# Reshaping a nanobody against ribonuclease VapC

The target, ribonuclease VapC from Verrucomicrobiota (possibly a single domain of it): MRFLPDVNVLFPLMVSRHAHRSAALEWFDGRNEGQVAICRLTKLGVLRLLCTPQIMGADVLTPKAAIEAFGALEDDERIVFAAEPEGVDDVLKRFVARCATTPNLWSDAYLAAFAKQAGLKLVSFDRGFAKFPGWEFIRLEG

The starting nanobody: QVQLVETGGGLVQPGGSLRLSCTASGFTFPIIVMTWYRQAPGKQRELVAVILTSLGSTNYTDSVRGRFTISRDNTKNMVYLQMNSLKPEDTAVYYCNVNDDDSWGQGTQVTVSS

Folding the sequences together gives this model.
Amino acid sequence: MRFLPDVNVLFPLMVSRHAHRSAALEWFDGRNEGQVAICRLTKLGVLRLLCTPQIMGADVLTPKAAIEAFGALEDDERIVFAAEPEGVDDVLKRFVARCATTPNLWSDAYLAAFAKQAGLKLVSFDRGFAKFPGWEFIRLEG
Amino acid sequence: QVQLVETGGGLVQPGGSLRLSCTASGFTFPIIVMTWYRQAPGKQRELVAVILTSLGSTNYTDSVRGRFTISRDNTKNMVYLQMNSLKPEDTAVYYCNVNDDDSWGQGTQVTVSS
Repeated sequence: MRFLPDVNVLFPLMVSRHAHRSAALEWFDGRNEGQVAICRLTKLGVLRLLCTPQIMGADVLTPKAAIEAFGALEDDERIVFAAEPEGVDDVLKRFVARCATTPNLWSDAYLAAFAKQAGLKLVSFDRGFAKFPGWEFIRLEG
Repeated sequence: QVQLVETGGGLVQPGGSLRLSCTASGFTFPIIVMTWYRQAPGKQRELVAVILTSLGSTNYTDSVRGRFTISRDNTKNMVYLQMNSLKPEDTAVYYCNVNDDDSWGQGTQVTVSS
């Protein structure tokens, strides 16, 4: 059984001053070897936030430091990289067919389609993923 | 200004061990990532080990994985590199860094030779 945490779960694991840090750590502490998947989209999303001054303030990282910090996360025994599974595009099209346009529609729908096709449980603080029925979603609170 | 002081280098025989220490001071930001690099004569500085301070998660270059251990003192701004099963290929000047800051210390020489 494997999980696909969204950027808003992964990013708090990497920084000490995030409101979601305690809840994200509690969830992550309960994971066993190989259970937590990182995909290309979530990796790039976290790297972007680590390098964004508006998000990080004085703690903003250079791209080199962000790659180094993320590399340490990726080497955690609980974490595995998941390549994009077959059929994601078809599922993504079905998920968005009845959705209203939002700023995050496409990234959210892609991540949900990825999780469905990989047999992963999507984990997020954002309840917006519940609109994609027919697969497993875990919402963290905190 | 960030100041980095590396200590613990020396001459050891192959198969030996050393423990490097780094003290970081003069920074005004939280340290998110701490790293060890090394530079052999005529080569570029290369990454050796990384620690993510928030989780204590680590990463290593392949040539040292299983032999070196990076760690930190959570109550001090110190990072360590425990080096076991040393090989002649590990001979280099070792440097630490925090958050990929532009400041560098003098480094500490490690020489592995019979």

The site combines helices and loops, mainly across target residues 12–28 and 56–78. Nonpolar side chains such as M14, F28 and L61 lie among charged ones such as R17, D59, E68 and D75. Numbering runs sequentially along each chain and follows no antibody scheme.

All structures and binding changes here are computed predictions, not laboratory measurements. Each mutant is built from the best design so far.

## 1. V33Y, V50K and S57M

What happens when V33Y in CDR1 joins V50K and S57M in CDR2?

Predicted affinity falls sharply, and the starting design stays. Originally, binder V33 rests against target E68 and A69, V50 against E68, and S57 against A72 while hydrogen-bonding to target D76. The mutant cannot be placed reliably. Larger side chains may crowd this helix, but no single replacement can be blamed.

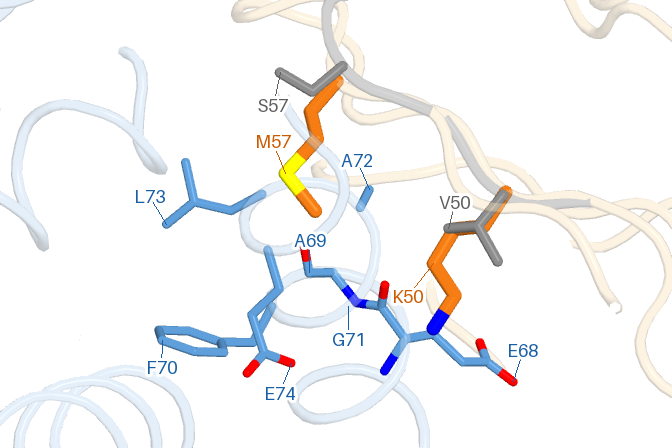
S57M and V50K are laid onto the earlier design's pose, with old side chains gray, new ones orange and target residues E68 through E74 blue. Each close-up shows one of several predicted models, with close polar atoms joined by dashes; the text goes by what most predictions agree on, which may be fewer bonds.

## 2. S54D, T58Y and N99E

How do S54D and T58Y in CDR2 fare alongside N99E in CDR3?

The mutant ranks far lower and is dropped. Binder S54 normally hydrogen-bonds to the backbone of target L13 and M14, T58 grazes target A72 and D75, and N99 lies against target L61. No trustworthy arrangement emerges, so the cost of burying new negative charges is only a possible explanation.

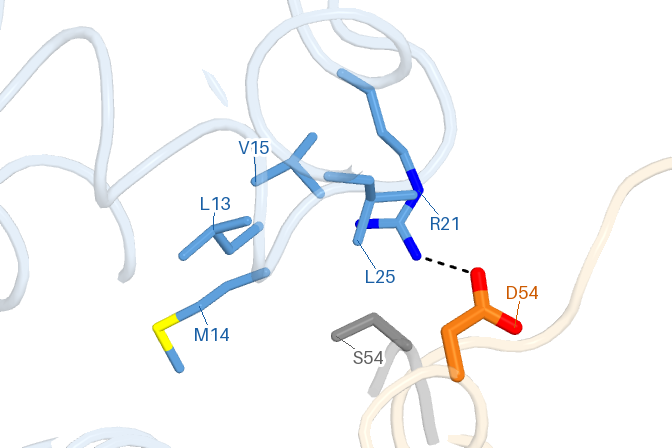
S54D is shown near target L13, M14 and R21.

## 3. D100G

What does removing a CDR3 side chain with D100G do?

Computed binding goes up, and D100G is carried forward. Binder D100 forms a salt bridge with target K64, hydrogen-bonds to T62 and contacts A65, whereas glycine only brushes T62 and A65. Binder Y37 also loses its hydrogen bond to target K64, and binder V33 its contact with E68. These losses do not explain the gain. Glycine may relieve loop strain or avoid the cost of stripping water from a charge.

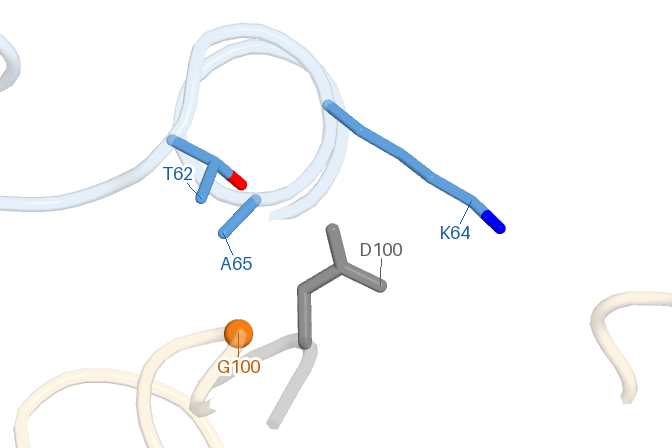
D100G appears beside target T62, K64 and A65.

## 4. G100H

How does the same position respond to G100H?

The mutant is expected to be a much weaker binder, so glycine stays. Glycine's light touch on target T62 and A65 gives way to a complex too uncertain to interpret. Since glycine outranks both aspartate and histidine, the loop may need its small size or flexibility.

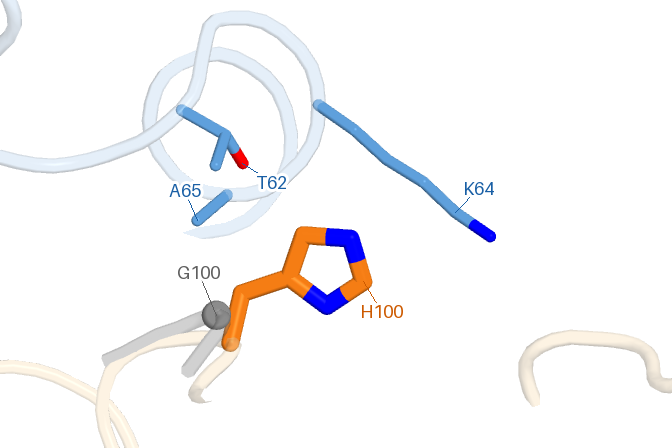
G100H is drawn with target T62, K64 and A65.

## 5. P30I

What follows from P30I in CDR1?

Predicted affinity rises greatly, making this the best design so far. Like proline, isoleucine lies against target R17 and D59, but it adds a backbone hydrogen bond to D59. Proline lacks a backbone NH, so freeing that group plausibly helps. Elsewhere, binder I32 gains contact with target M56, while binder L55 leaves target F28.

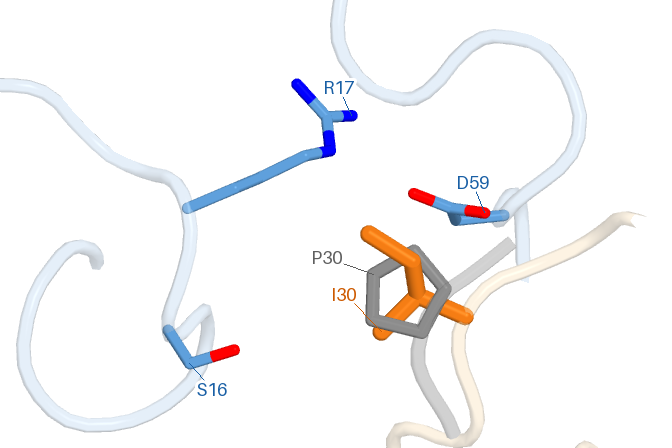
P30I is shown with target S16, R17 and D59.

## 6. F29A, V33I and S54Y

Where does a mutant with F29A and V33I in CDR1 and S54Y in CDR2 rank?

It ranks far lower and is set aside. Binder A29 retains contact with target A58 and adds D59, while I33 keeps target A69 but exchanges L61 for A65. Binder Y54 trades serine's hydrogen bonds for packing against target V15, S16 and R21. Binder I32 also loses target M56, and L55 loses target L13. Any of the replacements could be responsible.

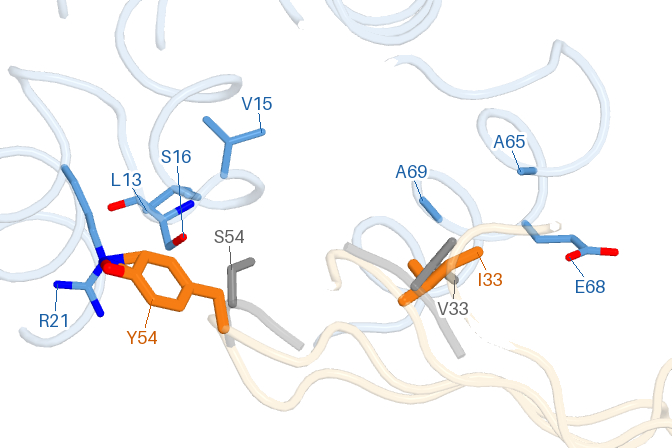
S54Y and V33I appear among target V15, S16, R21, A65 and A69.

## 7. S54Y, S57F and D101V

What if S54Y comes with S57F in CDR2 and D101V in CDR3?

This combination is predicted to improve binding, and all three replacements are kept. Binder Y54 spreads over target L13, M14, V15, S16 and R21. Where S57 meets only target A72, F57 also reaches F28, L73 and D76, a largely nonpolar patch suited to a ring. Position 101 makes no lasting contact before or after.

The broader aromatic packing may explain the gain, though no replacement is isolated. The previous result evidently does not rule out tyrosine at 54.

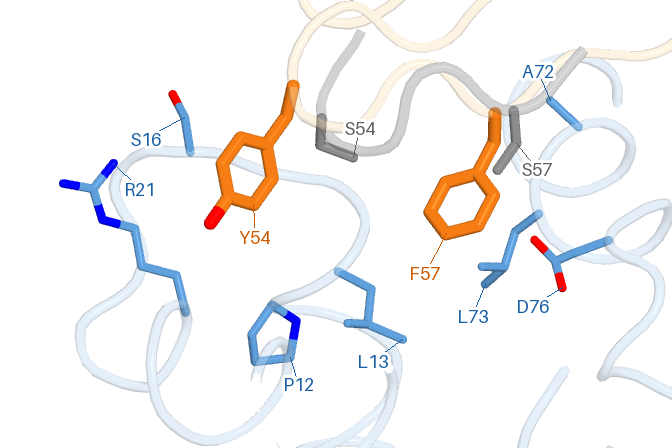
S54Y and S57F are drawn with target L13, S16, R21, A72, L73 and D76.

## 8. N59H

Does N59H in CDR2 change anything?

Computed binding is about the same, so asparagine stays. Binder N59 sits against target G71, A72 and D75. Histidine gives up G71 and adds a hydrogen bond to D75, perhaps an even trade.

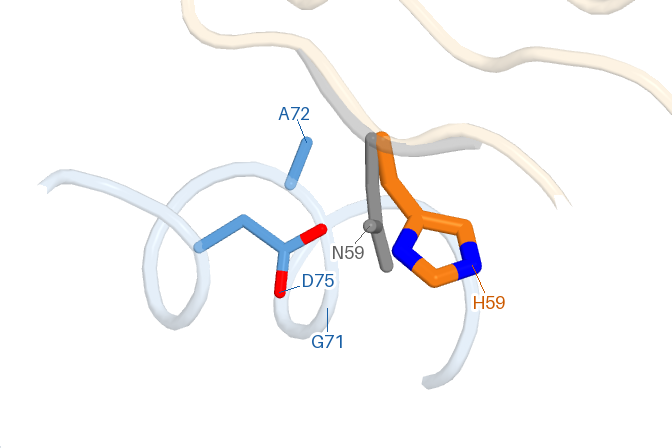
N59H is shown beside target G71, A72 and D75.

## 9. N59T

What about the smaller, branched side chain of N59T?

Predicted affinity holds roughly steady, and N59 is retained. Threonine preserves asparagine's contacts and hydrogen-bonds to target D75, while binder V50 gains target A72. A new hydrogen bond may add little when it merely replaces one to water.

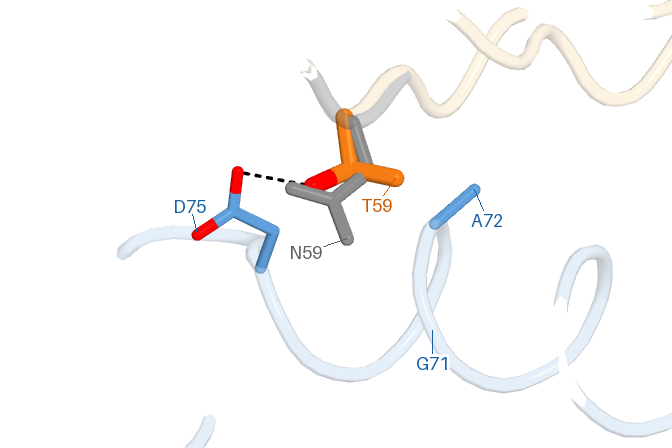
N59T appears with target G71, A72 and D75.

## 10. I32V, Y54R and T58I

How does I32V in CDR1 combine with Y54R and T58I in CDR2?

Computed binding goes down steeply, and none is kept. In the best design so far, I32 contacts target M56, D59 and L61, Y54 covers the target's L13–S16 stretch and R21, and T58 hardly engages. The mutant's placement is uncertain. Arginine might be repelled by target R21, and valine might fill less space, but neither idea is tested alone.

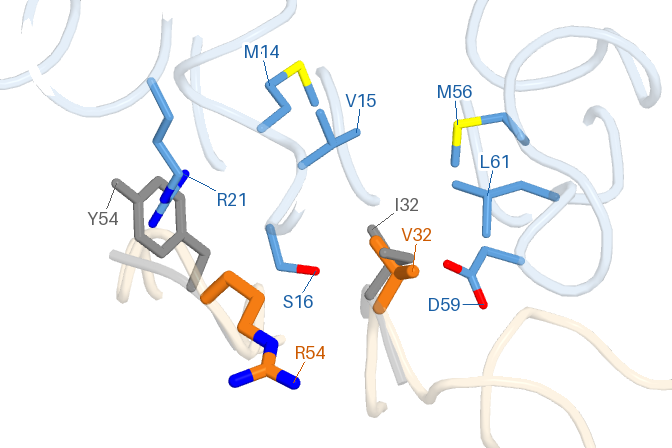
Y54R and I32V are shown with target M14, R21, M56, D59 and L61.

## 11. I30E

What does a negative charge in CDR1, through I30E, bring?

It is predicted to impair binding severely, so isoleucine stays. Glutamate keeps the backbone hydrogen bond to target D59 and gains a salt bridge with R17 and a hydrogen bond to S16. However, it also sits near D59's negative charge, and binder Y54 loses target L13, M14 and V15. Repulsion and lost packing probably outweigh the new polar contacts.

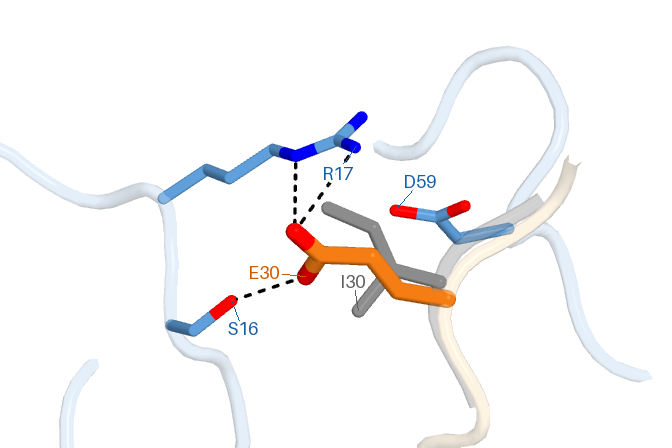
I30E is drawn near target S16, R17 and D59.

## 12. F29L, I32T and Y54H

What results from F29L and I32T in CDR1 together with Y54H in CDR2?

The mutant is expected to be a far weaker binder and is discarded. Each position's reach shrinks: L29 keeps only target A58, T32 only target L61, and H54 only target S16. Reduced packing is a likely cause, although the individual contributions are unknown.

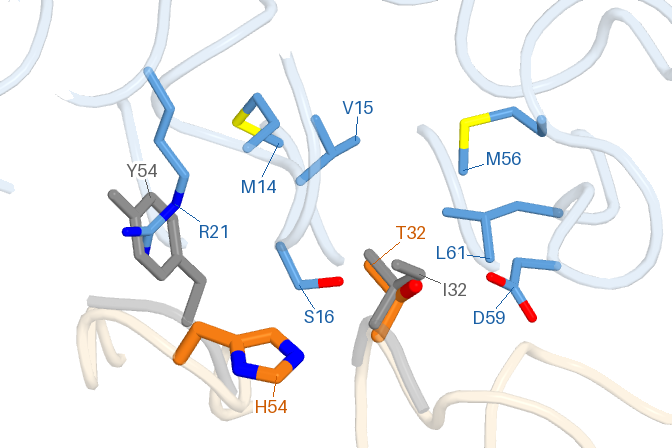
Y54H and I32T appear with target S16, R21, M56, D59 and L61.

## 13. Y54P

How does Y54P fare on its own in CDR2?

Predicted affinity falls, and tyrosine remains. Proline holds on to target V15 and S16 and makes a backbone hydrogen bond to R21, but no longer covers L13 or M14. Binder I32 loses target M56 and D59, and binder L52 loses target A69. This suggests that tyrosine supports packing beyond its own position, or that proline distorts the loop.

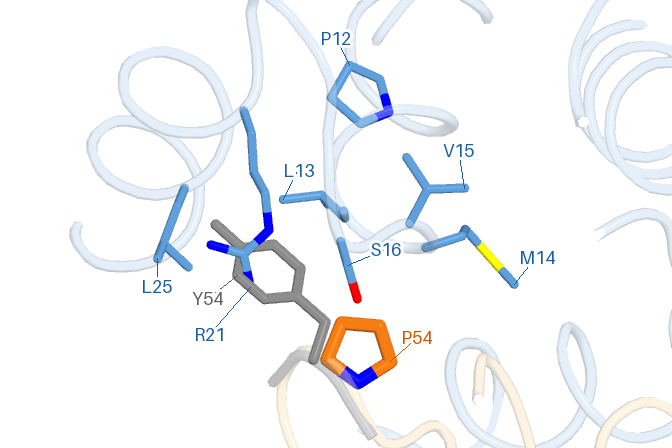
Y54P is shown with target P12 through S16, R21 and L25.

## 14. N99I

What is the effect of N99I in CDR3?

The mutant ranks far lower, so N99 stays. Asparagine leans on target L61, which might seem a natural partner for isoleucine, yet the mutant has no dependable docked structure. Contacts cannot explain this result, though asparagine may help shape the loop.

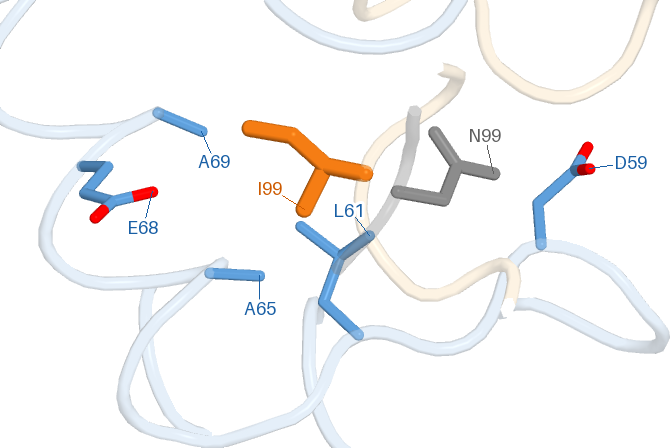
N99I is drawn with target D59, L61, A65, E68 and A69.

## 15. I30T, L52V and Y54F

What happens with I30T in CDR1 plus L52V and Y54F in CDR2?

Computed binding goes down sharply, and the mutant is dropped. Binder T30 keeps the backbone bond to target D59 and hydrogen-bonds to R17, but stops packing against D59. Binder V52 loses target A72, and F54 touches only target S16. Tyrosine's hydroxyl may matter, but the accompanying replacements prevent a firm conclusion.

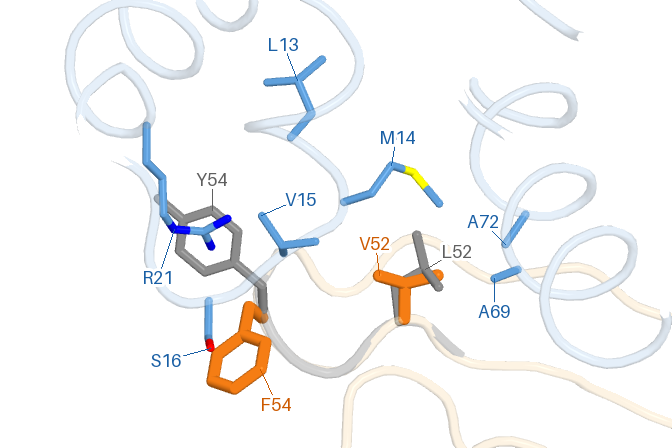
Y54F and L52V appear among target M14, S16, R21, A69 and A72.

## 16. I30S

How does CDR1 respond to the small, polar side chain of I30S?

The mutant is expected to be a weaker binder, and I30 is retained. Serine preserves the backbone hydrogen bond to target D59 but not the packing, and binder Y54 loses target L13, M14 and R21. The backbone bond therefore seems to be only part of isoleucine's advantage.

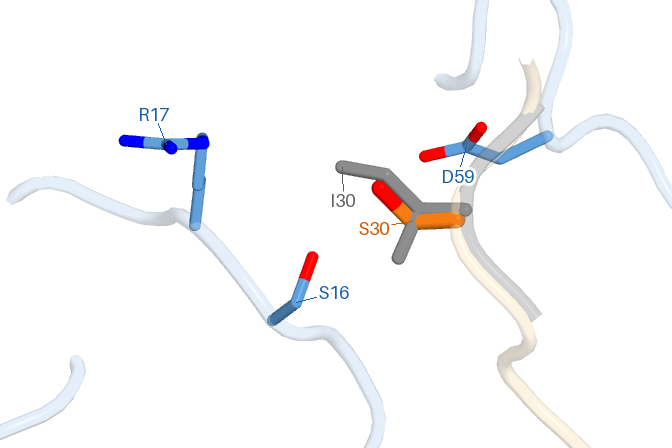
I30S is shown beside target S16, R17 and D59.

## The resulting design

The best design overall comes from mutant 7. It carries P30I, S54Y, S57F, D100G and D101V, ranks far higher than the start, and has a confidently predicted interface.

Its sequence: QVQLVETGGGLVQPGGSLRLSCTASGFTFIIIVMTWYRQAPGKQRELVAVILTYLGFTNYTDSVRGRFTISRDNTKNMVYLQMNSLKPEDTAVYYCNVNGVDSWGQGTQVTVSS

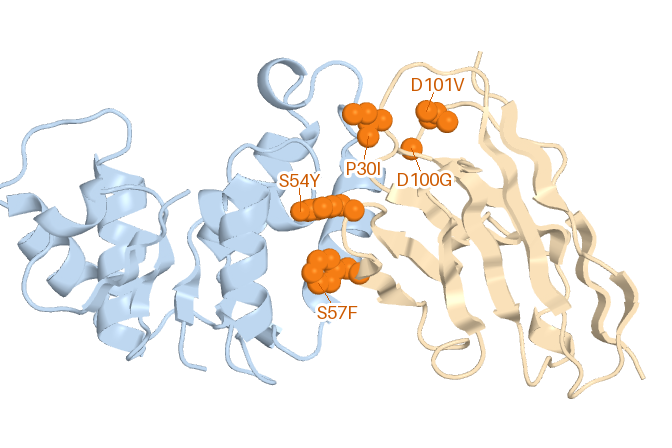
The whole final complex shows the target in pale blue and the binder in pale orange, with side chains that differ from the start as orange spheres.

## What this target wants from a binder

In CDR1, the predictions favor nonpolar side chains along the target's M56–L61 stretch, supplied by F29, I30, I32 and V33. The evidence is clearest at position 30, where isoleucine combines packing with a backbone hydrogen bond to target D59.

In CDR2, they favor tyrosine at 54 over the target's L13–S16 stretch, accompanied by phenylalanine at 57 against target F28 and L73. Binder L52 and L55 add nonpolar packing, while position 59 accepts asparagine, histidine or threonine about equally. Framework Y37 and R65 provide polar contacts to target E68 and D75, respectively, though neither is varied. In CDR3, asparagine at 99 and glycine at 100 are preferred.

The predictions argue against glutamate or serine at 30, proline at 30 or 54, isoleucine at 99 and histidine at 100. Combinations that enlarge position 33 or shrink position 32 also rank poorly. At this site, an extra hydrogen bond or salt bridge is no assurance of higher predicted affinity, especially when packing is lost in exchange.